User: I have a nanobody designed against a HicB family antitoxin from a type II toxin-antitoxin system of Vampirovibrio sp.

Target: MSNSNEKNLEYYLALPWSFSIEKKNDAGEYYFARVNELKCFTHGQTADEAMKNIMEALQLHIEASIEDGTPIQEPPKPEEFKGQIAYRTKPEKHYQIAKEANRRNISINKLIDQAVDSVISA

Starting design: QVQLVESGGGLVQAGGSLRLSCAASGFSISRKIVAWYRQAPGKEREWVAAIYHPKNVTKYADSVKGRFTISRDNAKNTVYLQMNSLKPEDTAVYYCYVPDEDSYWGQGTQVTVSA

Predicted starting complex, target first:
Amino acid sequence: MSNSNEKNLEYYLALPWSFSIEKKNDAGEYYFARVNELKCFTHGQTADEAMKNIMEALQLHIEASIEDGTPIQEPPKPEEFKGQIAYRTKPEKHYQIAKEANRRNISINKLIDQAVDSVISA
Amino acid sequence: QVQLVESGGGLVQAGGSLRLSCAASGFSISRKIVAWYRQAPGKEREWVAAIYHPKNVTKYADSVKGRFTISRDNAKNTVYLQMNSLKPEDTAVYYCYVPDEDSYWGQGTQVTVSA
Repeated sequence: MSNSNEKNLEYYLALPWSFSIEKKNDAGEYYFARVNELKCFTHGQTADEAMKNIMEALQLHIEASIEDGTPIQEPPKPEEFKGQIAYRTKPEKHYQIAKEANRRNISINKLIDQAVDSVISA
Repeated sequence: QVQLVESGGGLVQAGGSLRLSCAASGFSISRKIVAWYRQAPGKEREWVAAIYHPKNVTKYADSVKGRFTISRDNAKNTVYLQMNSLKPEDTAVYYCYVPDEDSYWGQGTQVTVSA
């Protein structure tokens, strides 16, 4: 079975990778960067340098993995998510959530969405 | 227990050479980016050189390019920084750094270059 061009460097670089950049202070000031879906890390003296460096580190990681045949975990795609989340909590908190939703005249789902929005938009 | 230990620092006259070592224990550097940083008195820590795990790709800050060479010996779990044509402005504490989920820093080794 021939797949010579199906998943090459260009394919992987175009995927929606998630990056994190953190200012660190544990041994002097620097920036730490990672590709969230991989064990791929780097650093920089500025946030801009750390971002440039993590893009280069990602390319090197992908090149090495293709060369040696190591599987590359791909970032999740939005279409894989159906919007259904199973939330389990203690009966007392469930009661508190229901009481607050009723006080606001909204559904429990709406209340949870509003709380989550403040976390993921921050 | 994870450690990075730098060695090879000292006092040298301008134009001289030193070789720094960064020995890792408790983990393998063979699949890691390993970098050297330095910090002169009263200045911010700055990047000097790095070596990337696949293909041992090397990168250098402009101020040291052509004078410093970074290398890796996976059998000894050690990274080296060969510093040639040293200048007084290279005077600093030199730190070894490995970015990881729990990033690792060494304690540093002093390099002093006299005029």

How does it sit?

Model: All structures and outcomes here are computational predictions, not measurements. Numbering is sequential along each chain, with no antibody scheme.

The binder's CDR3 and framework lie against the target's strands: Pro99 packs on target Phe32, Phe41 and Thr42, while Tyr37, Trp47 and Tyr97 gather around target His43. Binder Glu101 forms salt bridges with target Arg34 and Lys39. CDR2 covers a target helix, packing on Ala57, Leu60 and Ala64 and pairing its lysines with Glu56 and Glu63.

User: The first trial makes I33Q, A35G and P99L. Ile33 packs on target Thr42, Ala35 grazes target His43, and Pro99 sits on the strands. What happens?

Model: The set is predicted to improve binding and becomes the best design so far. Gln33 hydrogen-bonds to target Thr42, Gly35 makes no steady contact, and Leu99 keeps proline's contacts while reaching target His43. A polar partner for threonine and fuller coverage of the strands may both help, though neither is isolated.

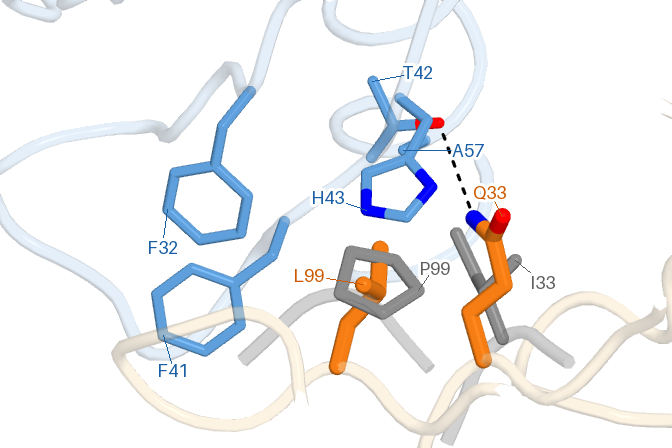
P99L and I33Q near target Phe32, Phe41, Thr42 and His43, with old side chains gray, new ones orange and target residues blue. In every panel, a dashed line is a polar contact in that particular model; the text follows the consensus of the predictions, so the two can differ.

User: Building on that, what about Y52I, K55H and D102W? Tyr52 packs on target Leu60, while Lys55 and Asp102 now pair with target Glu67 and Lys24.

Model: This variant is expected to be a much weaker binder, with no reliable pose. Removing charge pairs from both the helix and the strands is a plausible cause.

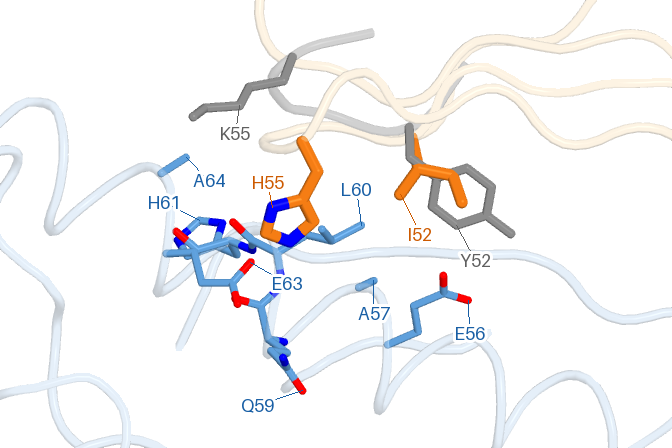
K55H and Y52I, overlaid on the earlier pose, near target Leu60, Glu63 and Ala64.

User: And D102P with S103T? Asp102 has that salt bridge, and Ser103 hydrogen-bonds to target Tyr30 and His43.

Model: The pair is predicted to impair binding. Pro102 has no steady contact, Thr103 only brushes the target, and binder Glu101 loses target Lys39. Proline removes a charge and may reshape the loop, but the blame cannot be assigned from this pair.

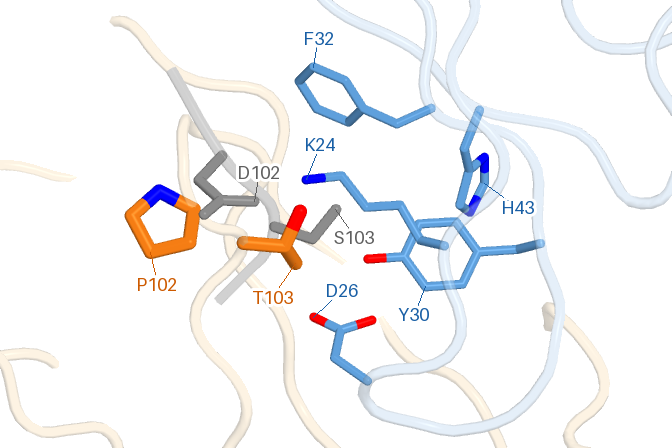
S103T and D102P near target Lys24, Tyr30 and His43.

User: What do Q33L and S103M do? Gln33 hydrogen-bonds to target Thr42, and Ser103 to target Tyr30 and His43.

Model: They are predicted to be tolerated, with no real gain, so neither is kept. Leu33 packs on target Thr42 and Met103 on target Tyr30. Nonpolar contact may offset the lost hydrogen bonds.

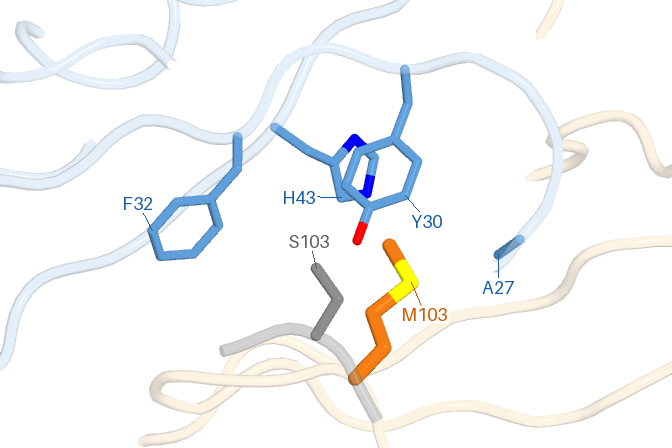
S103M near target Tyr30, Phe32 and His43.

User: Next are Y52L and L99Y. Tyr52 rests on target Leu60, and Leu99 on target Phe32, Phe41, Thr42 and His43.

Model: These are predicted to be very damaging, and no dependable pose emerges. Tyrosine may crowd the strands, or leucine may cover the helix less well than the aromatic ring.

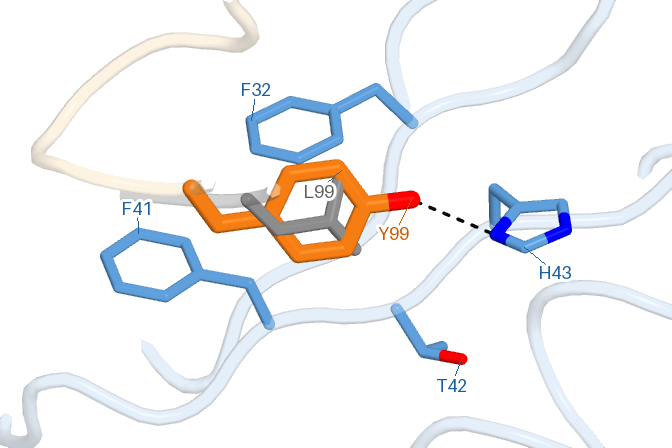
L99Y near target Phe32, Phe41, Thr42 and His43.

User: What about K32A alone? Binder Lys32 has no steady contact with the target.

Model: The variant is predicted to bind more weakly, and its placement is uncertain. Contacts don't explain this; the lysine might support the shape of CDR1.

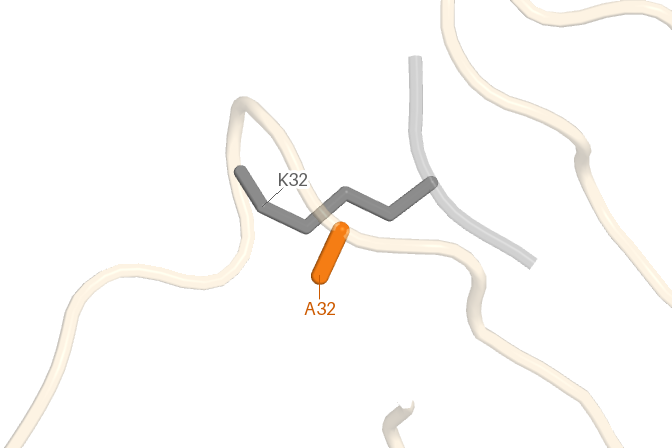
K32A, with no target residue close enough to be drawn.

User: How do R31H, Q33M and S103N fare? Arg31 grazes target Asp68, Gln33 bonds to target Thr42, and Ser103 to target Tyr30 and His43.

Model: Together they are predicted to impair binding severely, leaving no trustworthy pose. Polar contacts in both CDR1 and CDR3 may be disturbed, but no single edit can be blamed.

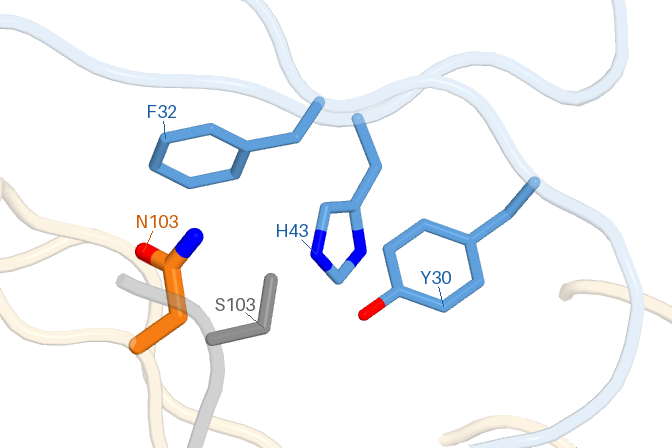
S103N, overlaid on the earlier pose, near target Tyr30, Phe32 and His43.

User: Take H53N with K55R. His53 just reaches target Leu60, and Lys55 pairs with target Glu67.

Model: A weaker binder is expected. Asn53 makes no steady contact, while Arg55 pairs with target Glu63 and Glu67 and packs on target Ala64. Those gains don't explain the decline, though binder Trp47 does lose its backbone hydrogen bond to target Gln45.

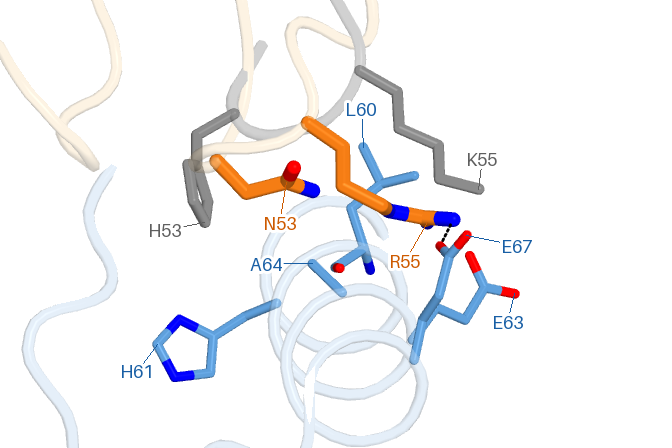
K55R and H53N near target Leu60, Glu63, Ala64 and Glu67.

User: And L99F with S103P? Leu99 covers the strands around target Phe41, and Ser103 bonds to target Tyr30 and His43.

Model: This combination is predicted to be damaging. Phe99 touches the same residues as leucine, but Pro103 packs on target Lys24 and Phe32 without serine's hydrogen bonds. Binder Gln33 also loses its bond to target Thr42, so the added packing may come at the expense of polar fit.

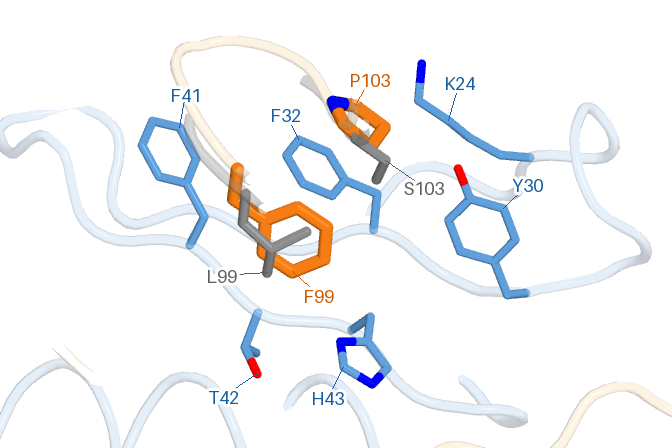
L99F and S103P near target Lys24, Tyr30, Phe32, Phe41 and His43.

User: What follows from K55P and Y97G? Lys55 pairs with target Glu67, and Tyr97 packs on target His43.

Model: The design is predicted to bind far more weakly and cannot be placed with confidence. Proline cannot form the salt bridge and glycine has no side chain to pack, so either could be responsible.

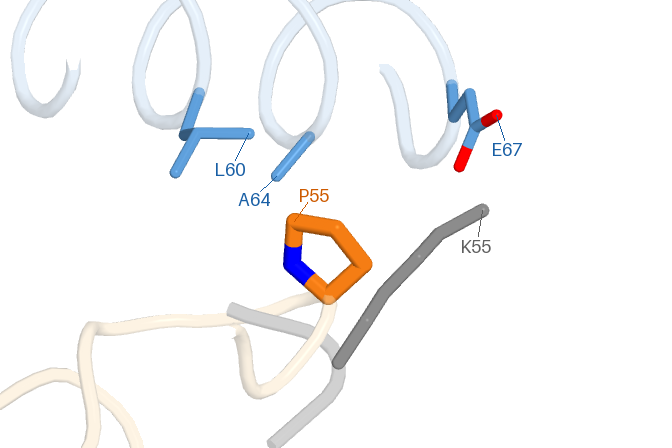
K55P near target Leu60, Ala64 and Glu67.

User: What about K55N and D102E, at the salt bridges to target Glu67 and Lys24?

Model: Heavy damage to binding is predicted, without a reliable pose. Asparagine removes the positive charge facing an acidic helix, while glutamate keeps its charge but changes its reach. The former seems the likelier problem, though it isn't tested alone.

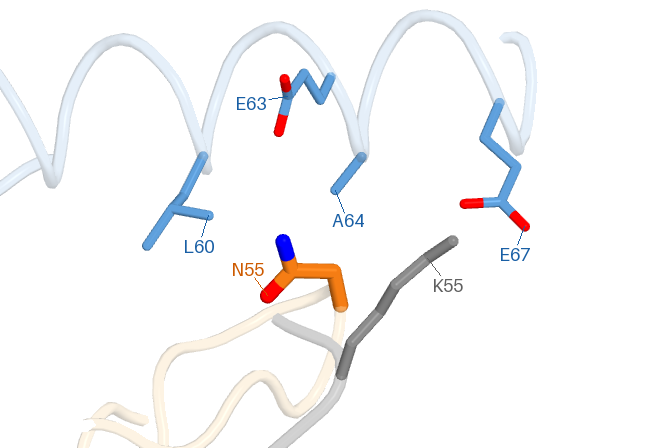
K55N near target Leu60, Glu63, Ala64 and Glu67.

User: Now H53V, K59H and E101F. His53 brushes target Leu60, Lys59 pairs with target Glu56, and Glu101 pairs with target Arg34 and Lys39 while packing on target Phe41.

Model: A far weaker binder is expected, and its pose is unresolved. Phenylalanine cannot complement the basic patch, and histidine is mostly neutral, so lost charge pairing is a reasonable guess.

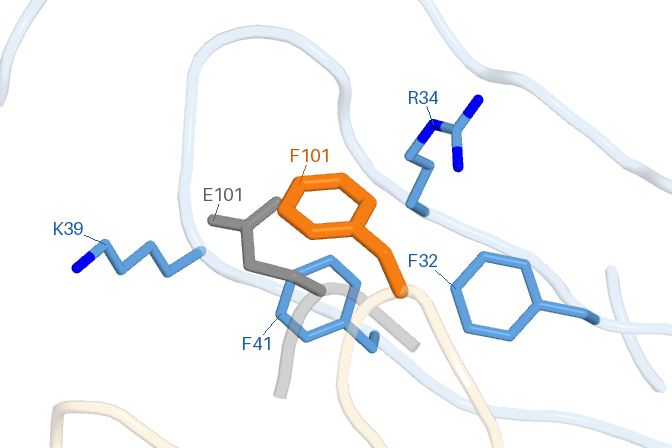
E101F near target Phe32, Arg34, Lys39 and Phe41.

User: How about Q33V, L99P and S103G? The current residues meet target Thr42, the surface around target Phe41, and target Tyr30 and His43, respectively.

Model: They are predicted to be highly damaging, with no convincing pose. Restoring proline shortens the reach across the strands, and the other edits remove hydrogen-bonding groups. These losses may add up.

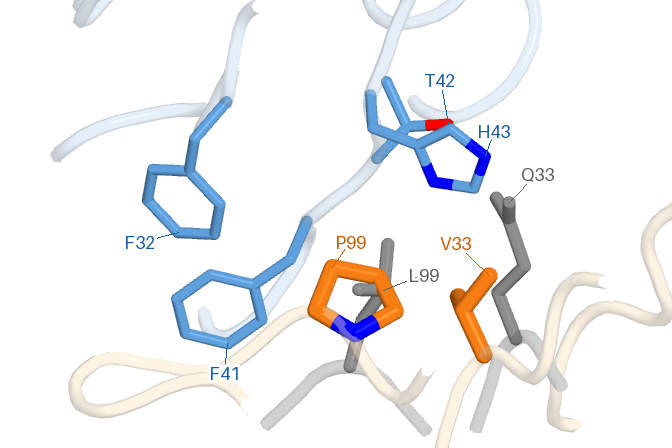
L99P and Q33V near target Phe32, Phe41, Thr42 and His43.

User: Next come V34A and S103T. Binder Val34 has no steady target contact, and Ser103 bonds to target Tyr30 and His43.

Model: The pair is predicted to be advantageous and joins the best design so far. Thr103 both hydrogen-bonds to and packs on target His43, as its hydroxyl and methyl allow. Ala34 makes no steady contact, but binder Tyr37 and Tyr52 gain hydrogen bonds to target Gln45 and Thr42, while some other bonds are lost. S103T also appeared in the weaker variant with D102P, so its value may depend on context, or V34A may be helping indirectly.

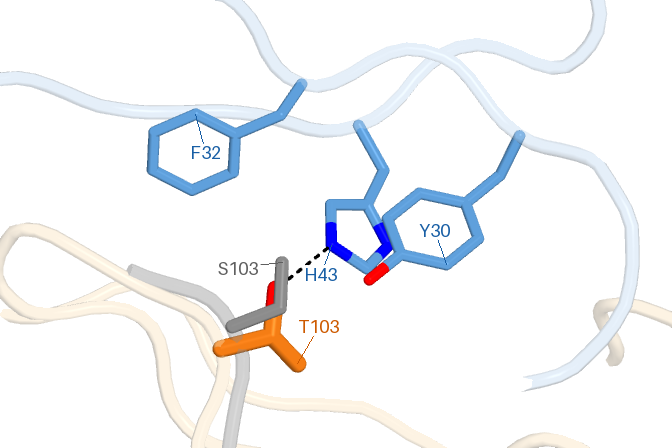
S103T near target Tyr30, Phe32 and His43.

User: On this new design, what does Q33V do alone? Gln33 now packs on target Thr42 and hydrogen-bonds to it and to the backbone of target Phe41.

Model: It is predicted to impair binding. Val33 hardly reaches either residue. Being short and nonpolar, it probably supplies neither glutamine's hydrogen bonds nor the packing that leucine offered.

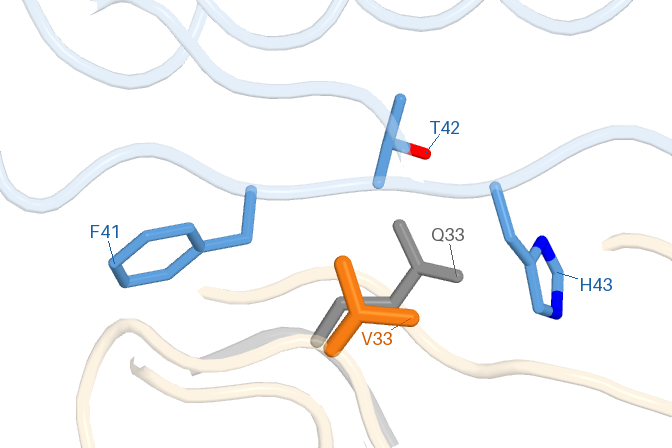
Q33V near target Phe41, Thr42 and His43.

User: And T103W? Thr103 bonds to and packs on target His43.

Model: The variant is predicted to bind much more weakly, and no credible pose is found. Since flexible methionine was accommodated earlier, the large, rigid indole may simply not fit.

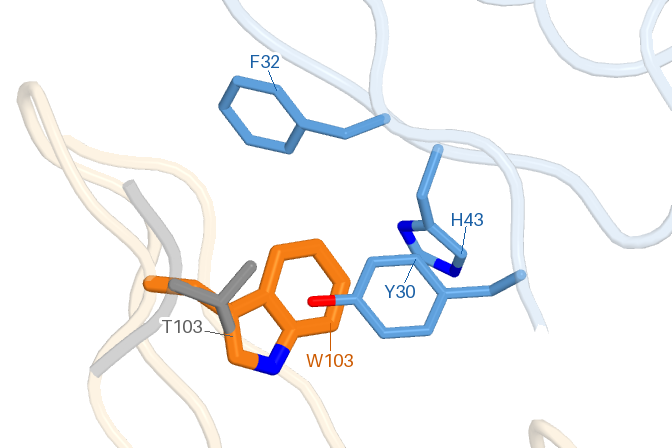
T103W near target Tyr30, Phe32 and His43.

User: What about H53L? His53 now lightly touches target Ala64.

Model: This one is predicted to bind more tightly and is carried forward. Leu53 makes no steady contact itself, but binder Lys55 gains packing on target Leu60 and Ala64. The benefit may be indirect, through how CDR2 settles on the helix.

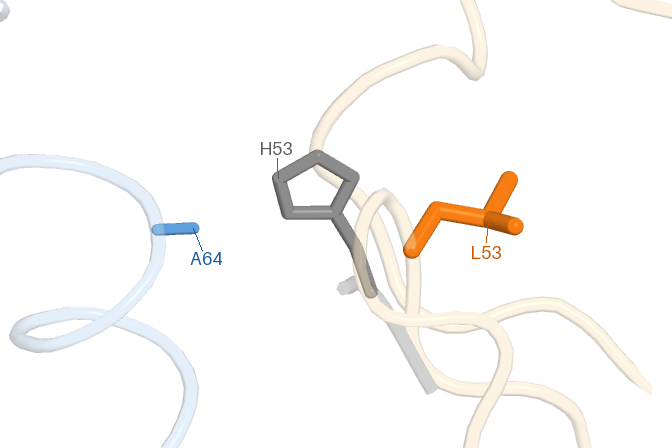
H53L near target Ala64.

User: With Leu53 in place, how does P54V fare? Pro54 packs on target Ala64.

Model: Binding is predicted to be essentially unchanged, so proline stays. Val54 packs on target Leu60, His61 and Ala64. The wider contact may be offset by losing proline's rigidity.

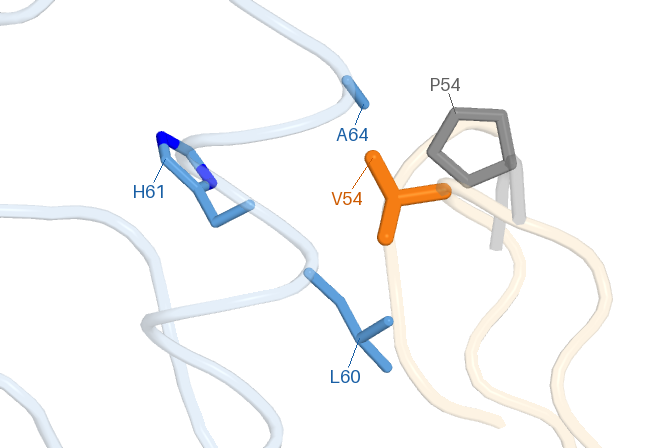
P54V near target Leu60, His61 and Ala64.

User: And Q33D? Gln33 hydrogen-bonds to and packs on target Thr42.

Model: It is predicted to be strongly damaging. Asp33 only skims target Phe41 and Thr42, binder Arg31 loses its bond to target Ser65, and binder Tyr52 loses its packing on the helix. Aspartate is probably too short, and places a charge where it has no partner.

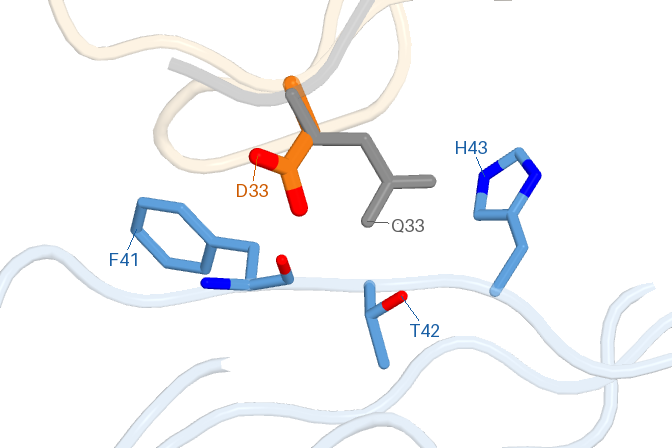
Q33D near target Phe41, Thr42 and His43.

User: Which design is best overall?

Model: The one carrying I33Q, V34A, A35G, H53L, P99L and S103T. It has a confidently modelled interface and is expected to be a much stronger binder than the start.

Final design: QVQLVESGGGLVQAGGSLRLSCAASGFSISRKQAGWYRQAPGKEREWVAAIYLPKNVTKYADSVKGRFTISRDNAKNTVYLQMNSLKPEDTAVYYCYVLDEDTYWGQGTQVTVSA

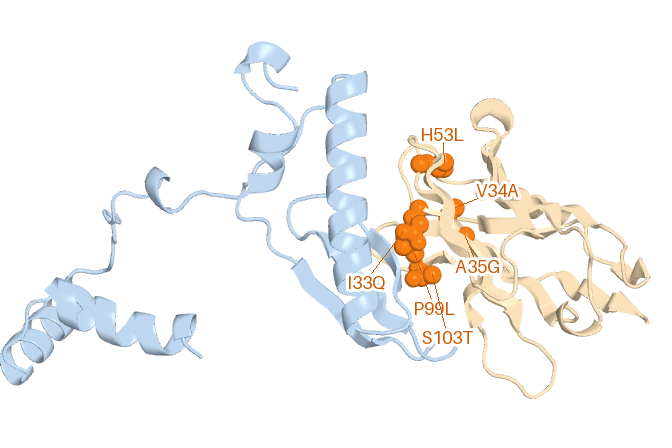
The whole final complex, with the target pale blue, the binder pale orange and side chains that differ from the start as orange spheres.

User: So what does this target want from a binder?

Model: The predictions favor close coverage of target Phe41, Thr42 and His43. On the binder, that means a long, uncharged side chain at 33, preferably glutamine, leucine at 99, and a modest side chain such as threonine at 103. Binder Tyr37, Tyr97 and Trp105 add aromatic packing around target His43.

Along the target's helix, they favor nonpolar contact from binder Tyr52, Val57 and proline or valine at 54, supported by leucine at 53. Complementary charges surround these patches: binder Arg31, Lys55 and Lys59 meet target Asp68, Glu67 and Glu56, while binder Asp100, Glu101 and Asp102 face target Lys39, Arg34 and Lys24.

The clearest things to avoid are valine or aspartate at binder position 33, tryptophan at 103 and alanine at 32. Removing salt bridges, replacing Tyr52 or adding prolines to CDR3 also looks unfavorable, although that evidence comes only from combined edits.